The surface covered by this nanobody lay on a Bacteroidota protein annotated as proteinase inhibitor I4 serpin. It combined short strands, bearing aromatic residues and a glutamate, with loops that presented an aspartate among small nonpolar side chains. All structures were predictions, and every effect on binding was judged from a model's assessment of the interface rather than measured.

Target sequence: MKKNVFLILVCSTVCFISCSDNDDNGRCGLEPQVGNCDAAIPKFYFDKEEQKCKEFTWGGCGGVVPFDTLEECLECEK

Starting nanobody: QVQLQESGGGLVQPGGSLRLSCAASGSTSSIRAMGWYRQVPGKERELVATISRGGNTYFADSARGRFTISRGNAKNTVYLQMNNLKPEDTAVYYCWSTSIYHSLEKTWGQGTQVTVSS

In silico complex, binder last:
Amino acid sequence: MKKNVFLILVCSTVCFISCSDNDDNGRCGLEPQVGNCDAAIPKFYFDKEEQKCKEFTWGGCGGVVPFDTLEECLECEK
Amino acid sequence: QVQLQESGGGLVQPGGSLRLSCAASGSTSSIRAMGWYRQVPGKERELVATISRGGNTYFADSARGRFTISRGNAKNTVYLQMNNLKPEDTAVYYCWSTSIYHSLEKTWGQGTQVTVSS
């Protein structure tokens, strides 16, 4: 939850708006789920056992899509 | 278990066309989607196109507008129509499928060579 009220309007408190790092950390740990729709769209996830980004074929709605692009997923490999 | 057999590869001049076929056999009722990847030597396989059981398609940017993907009447054969071919399209083309039951696993064909050469 972000706090938008601060005394010093110019300086972002490093409360780290961007510091909802939990979502970014959690995305590397998310397991992909195809969902129930009938599409076949490439999406990406980080395989923790292999320590490598992999592609899966998303159904187009629902499920779990950790990353939309390989480039986003590759940050998990660093 | 599903087996995939590609055909239709070959040598073609730039600007030409080719139609690849992929015939699926075995437990074909388990197929959720089929499509094509390609691999240039020394590079990783890249997606070209997909088609779902219901006929929804997806194309990589490199293929969009030049390639079409379709399914045969019996739904166990998938076609990739490649038009306006360029030397950059030279690769081994692999048919692949994914399962309703093991949704993260892919089944691959043996590959068919497409060479676009002036």
């Amino acid at each position: 939850m972000k706090k938008n009220v601060f005394l010093i309007l110019v300086c972002s408190t490093v409360c780290f708006i961007s510091c909802s790092d939990n979502d970014d950390n959690g995305r590397c740990g998310l397991e992909p789920q195809v969902g129930n729709c009938d599409a076949a769209i490439p999406k990406f996830y980080f395989d923790k056992e292999e320590q490598k980004c992999k592609e899966f074929t998303w159904g187009g709605c629902g499920g779990v899509v950790p990353f939309d692009t390989l480039e986003e997923c590759l940050e998990c490999e660093k | 278990q599903v087996q995939l057999q590609e055909s239709g590869g070959g040598l073609v001049q730039p600007g030409g066309s080719l139609r690849l076929s992929c015939a699926a056999s075995g437990s074909t009722s388990s197929i959720r989607a089929m499509g094509w990847y390609r691999q240039v030597p020394g590079k990783e396989r890249e997606l070209v196109a997909t088609i779902s059981r219901g006929g929804n398609t997806y194309f990589a940017d490199s293929a969009r507008g030049r390639f079409t993907i379709s399914r045969g009447n019996a739904k166990n054969t998938v076609y990739l129509q490649m038009n306006n071919l360029k030397p950059e399209d030279t690769a081994v083309y692999y048919c692949w499928s994914t399962s309703i039951y093991h949704s993260l696993e892919k089944t691959w064909g043996q590959g068919t060579q497409v060479t676009v050469s002036s």

Numbering ran sequentially along each chain, without an antibody scheme. Every mutation was in the binder, and each design was built on and compared with the best design so far.

The first design combined Ser52Gly and Gly54Lys in CDR2. Ser52 had hydrogen bonded to the side chain and backbone of target Asp38, and Gly54 had bonded to that aspartate through its own backbone. Computed binding went down. Gly52 only grazed the loop, Lys54 lay against Asp38 without a salt bridge, and binder Asn56 lost its bonds there. The weakened network probably outweighed new backbone bonds nearby.

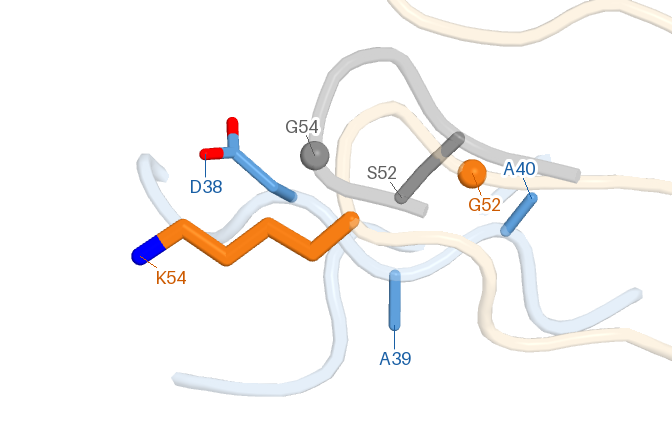
Ser52Gly and Gly54Lys beside target Asp38, Ala39 and Ala40, with old side chains gray, new ones orange and target residues blue. Each close-up shows one of several predicted models, with close polar atoms joined by dashes; only those that persist from model to model count as bonds in the text.

Next, Ser52Asn altered the same serine, while Leu104Phe replaced a CDR3 leucine resting on target Pro32 and Phe56. Computed binding fell sharply, and the complex could not be modelled with confidence. Both replacements were larger, so either might have crowded the interface.

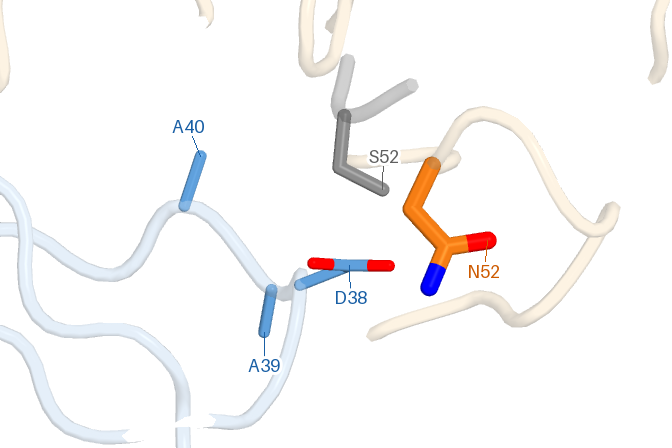
Ser52Asn with target Asp38, Ala39 and Ala40.

Leu104Tyr changed only that leucine's contact with target Pro32 and Phe56. It was expected to reduce affinity. The tyrosine hydrogen bonded to the Pro32 backbone but left Phe56, and binder Trp96 came off target Thr57. A long aromatic side chain apparently fitted this patch poorly.

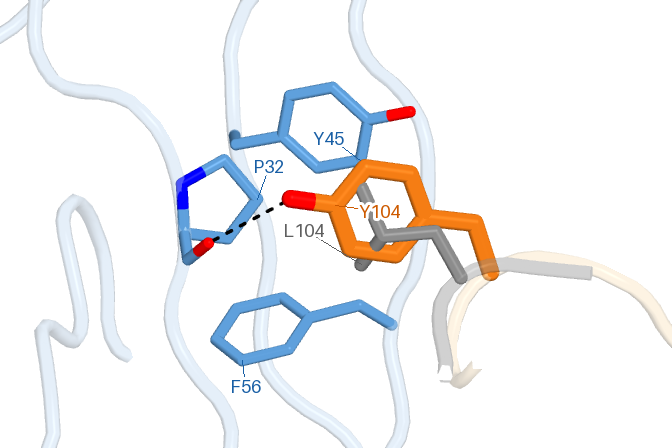
Leu104Tyr with target Pro32, Tyr45 and Phe56.

Thr50Ile replaced a CDR2 threonine that touched target Ala40 and hydrogen bonded to its backbone. Computed binding dropped steeply. Isoleucine still touched Ala40 but could not make the bond, and binder Lys106 lost its salt bridge to target Glu55. In these surroundings, no new packing seemed to compensate.

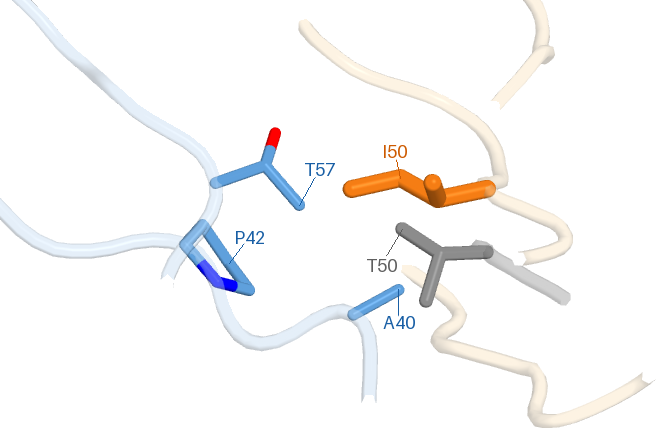
Thr50Ile with target Ala40, Pro42 and Thr57.

Tyr58Asp and Trp96Asp removed two rings, one in CDR2 covering target Ile41 and Pro42, the other in CDR3 against target Thr57. The pair was expected to reduce affinity. Binder Asp58 scarcely reached the target and Asp96 held no lasting contact, suggesting that short, charged side chains could not replace the lost packing.

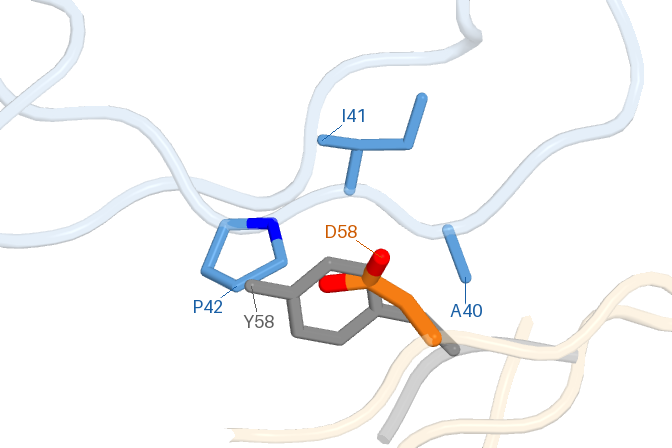
Tyr58Asp with target Ala40, Ile41 and Pro42.

Another design joined Tyr58Trp, over target Ile41 and Pro42, with Leu104Val, over target Pro32 and Phe56. Computed binding went up, and both mutations were carried forward. The tryptophan rested on Pro42, while the valine kept the leucine's partners and added target Tyr45. Binder Arg32, Leu47 and Arg53 also gained contacts. The shorter valine may have let the chains settle together, although this design could not divide the credit.

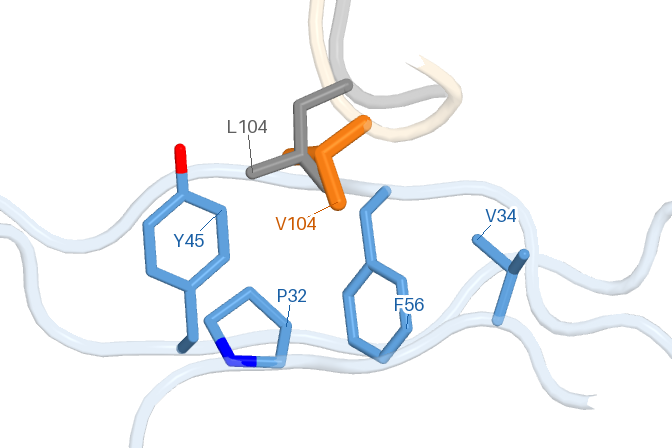
Leu104Val with target Pro32, Val34, Tyr45 and Phe56.

Ser52His and Lys106Ile replaced the serine bonded to target Asp38 and a CDR3 lysine that now only brushed target Glu55, Phe56 and Thr57. They were expected to reduce affinity greatly, and no reliable binding arrangement emerged. A ring in the serine's small space was a plausible cause, but the lysine's loss could also have mattered.

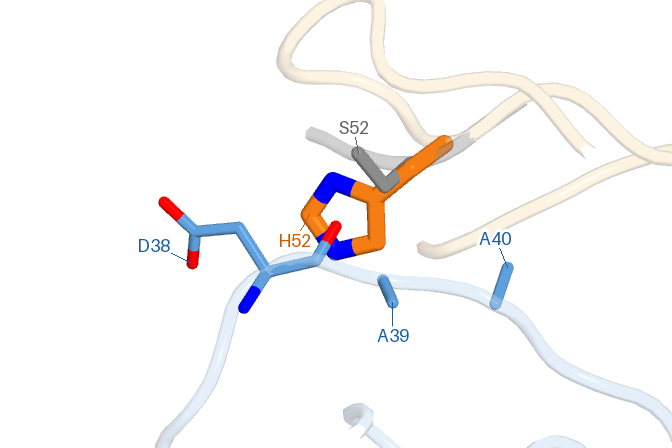
Ser52His with target Asp38, Ala39 and Ala40.

Ala33Val enlarged a CDR1 residue that lightly touched target Ala40 and Thr57, while Ser52Thr added a methyl group to the serine holding target Asp38. Computed binding declined. Both new residues pressed on Ala40. Threonine kept the bond to the Asp38 side chain but not to its backbone, and binder Arg53 lost its bond too. The added bulk may have nudged the loop out of register.

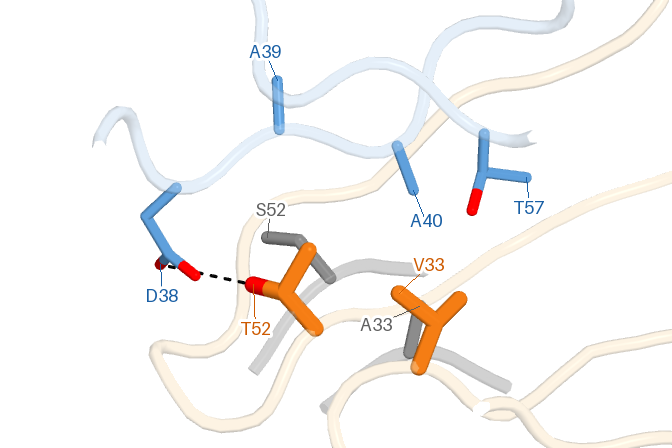
Ala33Val and Ser52Thr with target Asp38, Ala39, Ala40 and Thr57.

Thr50Lys put a positive charge in place of the threonine bonded to target Ala40. Computed binding plunged, leaving no trustworthy model of the complex. A long, charged side chain was probably hard to bury on this largely nonpolar patch.

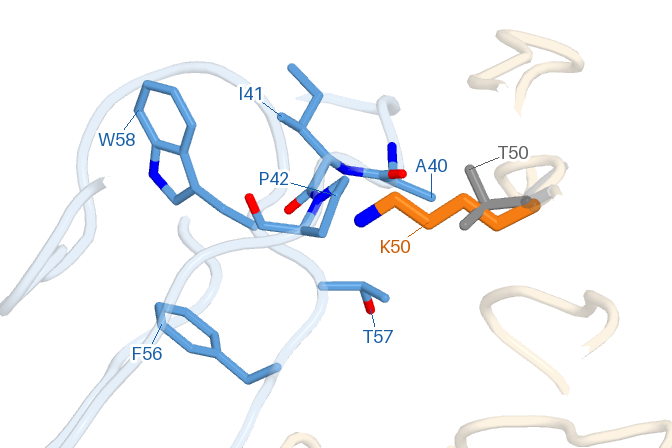
Thr50Lys laid onto the earlier design's pose, with target Ala40, Ile41, Pro42, Phe56, Thr57 and Trp58.

Arg32Tyr changed a CDR1 arginine that lay on target Val34 and bonded to target Ala39 and Thr57. Alongside it, Val104Leu restored leucine where valine met target Pro32, Tyr45 and Phe56. Together they were expected to reduce affinity. The tyrosine bonded to the backbones of target Cys37 and Ala39 but not to Thr57, and the leucine missed Tyr45. Either loss could have contributed.

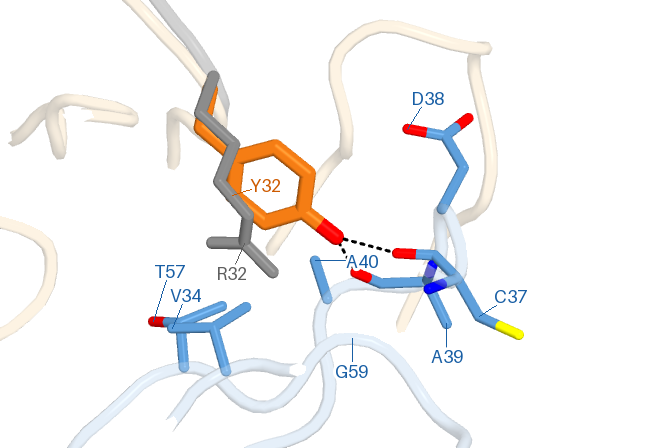
Arg32Tyr with target Val34, Cys37, Ala39, Thr57 and neighboring residues.

Ser103Pro altered a CDR3 serine lying against target Val34. It was expected to enhance affinity and was kept. Proline touched the same valine, and binder Arg32 actually lost its bond to target Ala39, so the contacts did not explain the gain. Proline restricts the backbone and may have steadied the loop.

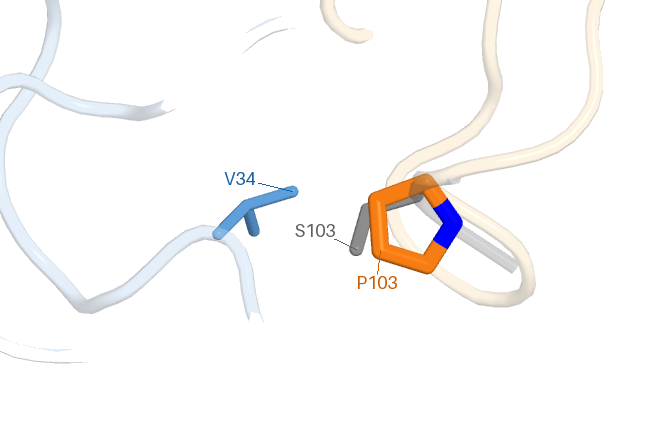
Ser103Pro with target Val34.

Thr50Ile was then tried again, removing the bond to target Ala40 in a binder that now carried Trp58, Pro103 and Val104. Computed binding rose, and this became the best design so far. Isoleucine now reached target Pro42 and Thr57 as well as Ala40, and binder Trp58 also met Ala40. The intervening mutations had probably positioned it so that packing repaid the lost bond. The same mutation thus had opposite predicted effects in different backgrounds.

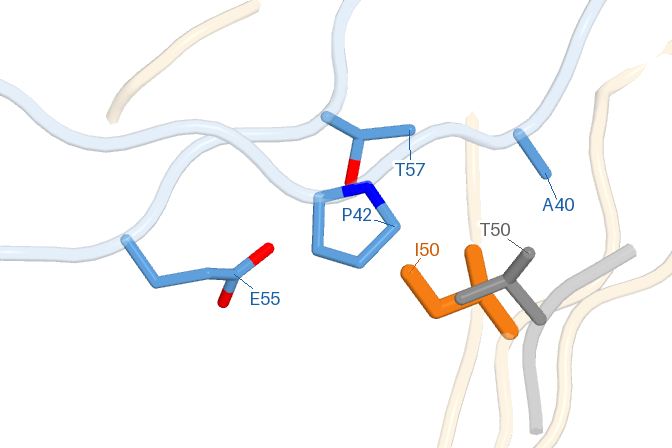
Thr50Ile with target Ala40, Pro42, Glu55 and Thr57.

Val104Ile added a carbon to the valine touching target Pro32, Tyr45 and Phe56. Computed binding held roughly steady, so valine stayed. Isoleucine kept the same partners, suggesting that the branch near the backbone, which both residues share, suited this patch.

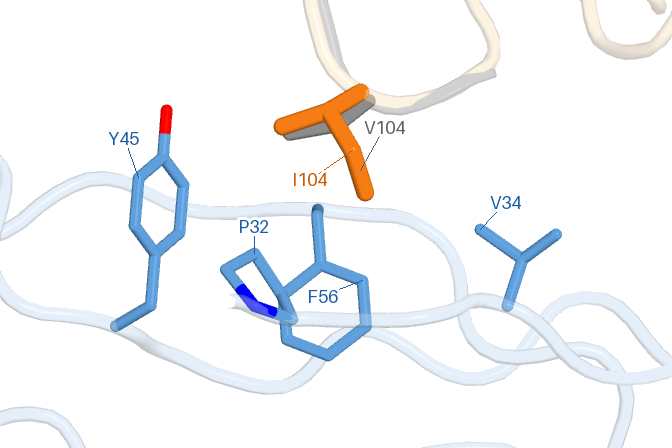
Val104Ile with target Pro32, Val34, Tyr45 and Phe56.

Ile50Ala shortened the side chain spanning target Ala40, Pro42 and Thr57. Computed binding went down. Alanine made only faint contact with Ala40, and binder Trp58 lost that residue too. With neither isoleucine's reach nor threonine's hydroxyl, it probably left the site underfilled.

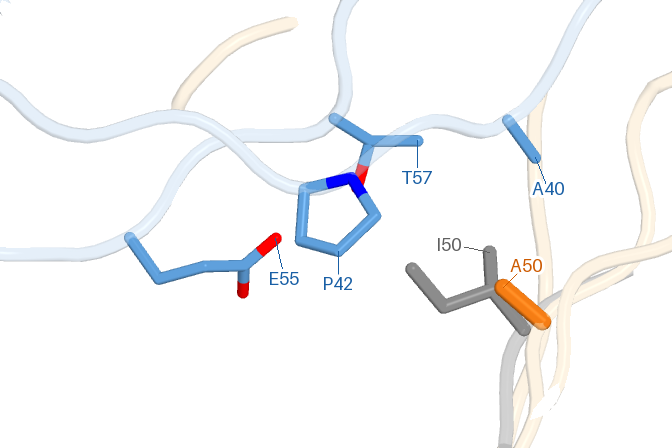
Ile50Ala with target Ala40, Pro42, Glu55 and Thr57.

Trp58Tyr restored the original ring where tryptophan covered target Ala40 and Pro42. Expected affinity was essentially unchanged, and tryptophan remained. Tyrosine made the same contacts, so either ring seemed adequate. This hinted that Leu104Val had driven the earlier joint gain, though the background had since changed.

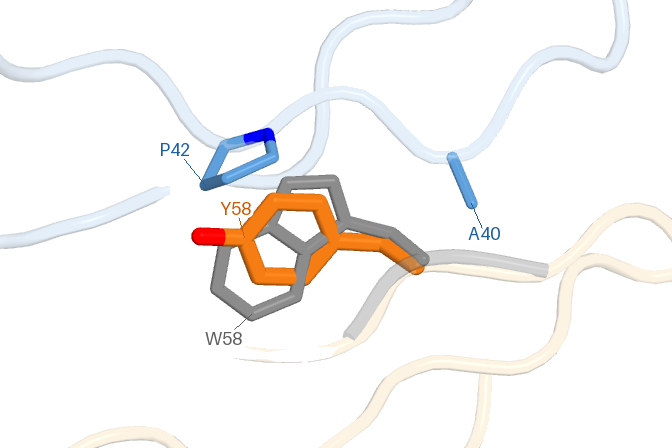
Trp58Tyr with target Ala40 and Pro42.

Gly54Met added a side chain to the glycine whose backbone bonded to target Asp38. Computed binding stayed about level, and glycine was retained. Methionine preserved the bond and lay against Asp38. This tolerance pointed toward Ser52Gly as the first design's problem, although Gly54Lys was never tested alone.

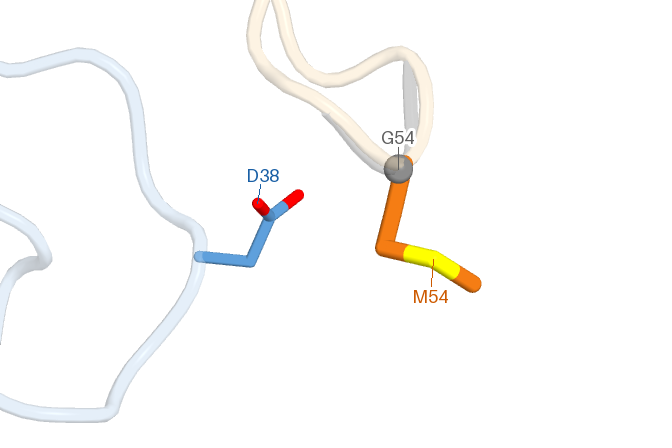
Gly54Met with target Asp38.

Ser52Ile and Lys106Asp replaced the serine bonded to target Asp38 and the lysine now forming a salt bridge with target Glu55. They were expected to reduce affinity severely, and no dependable pose was found. Isoleucine lacked the hydroxyl, and aspartate would face a like charge, so either could have been responsible.

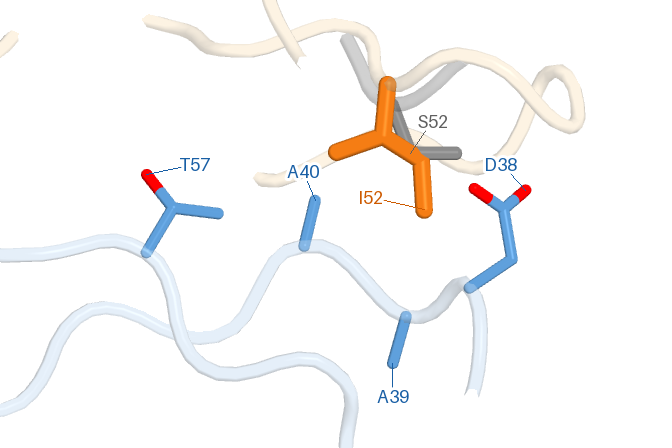
Ser52Ile laid onto the earlier design's pose, with target Asp38, Ala39, Ala40 and Thr57.

Trp58Tyr, over target Ala40 and Pro42, was also paired with Val104Phe, over target Pro32, Tyr45 and Phe56. Computed binding fell a long way. The phenylalanine traded Tyr45 for target Val34, the binder's tyrosine left Ala40, and binder Ile50 lost Pro42 and Thr57. Because Trp58Tyr alone had been neutral, the phenylalanine was the likely cause, perhaps by wedging the chains apart.

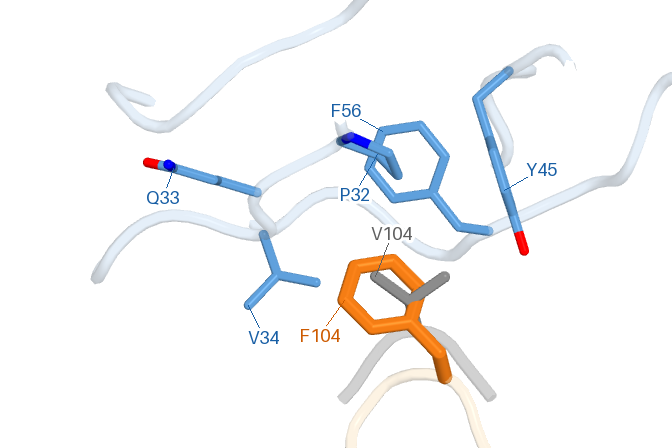
Val104Phe with target Pro32, Gln33, Val34, Tyr45 and Phe56.

The best design overall carried Thr50Ile, Tyr58Trp, Ser103Pro and Leu104Val. Its interface was modelled confidently, and its computed binding was far above that of the start.

Final nanobody: QVQLQESGGGLVQPGGSLRLSCAASGSTSSIRAMGWYRQVPGKERELVAIISRGGNTWFADSARGRFTISRGNAKNTVYLQMNNLKPEDTAVYYCWSTSIYHPVEKTWGQGTQVTVSS

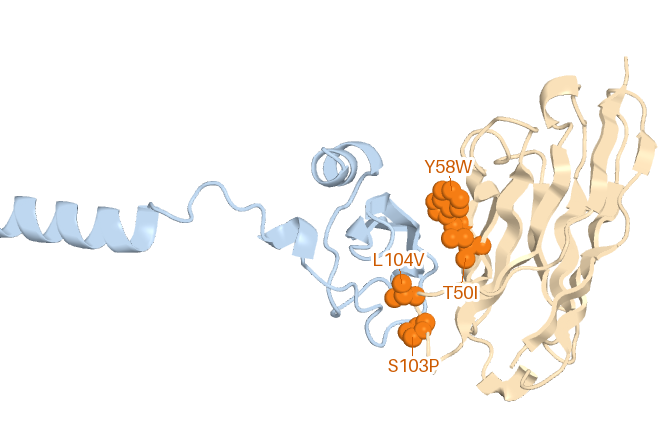
The whole final complex, with the target pale blue, the binder pale orange and side chains that differ from the start as orange spheres.

The predictions favored a binder that combined precise hydrogen bonds with compact nonpolar packing. Target Asp38 was held by binder Ser52, Asn56 and the backbones of residues 53 and 54. Every design replacing Ser52 lost computed binding, though each carried a second mutation. Target Glu55 paired with binder Tyr37 and Lys106, and binder Arg32 linked target Val34 and Thr57, but none of these binder residues was tested alone.

On the nonpolar side, the models preferred valine or isoleucine at binder position 104 against target Pro32, Tyr45 and Phe56, proline at 103 against target Val34, and tryptophan or tyrosine at 58 over target Pro42. Isoleucine at 50 was favored only once the other retained mutations were present and it could span target Ala40, Pro42 and Thr57. The predictions argued against aromatic rings at 104, lysine or alanine at 50, and replacing the rings at 58 and 96 together with aspartates.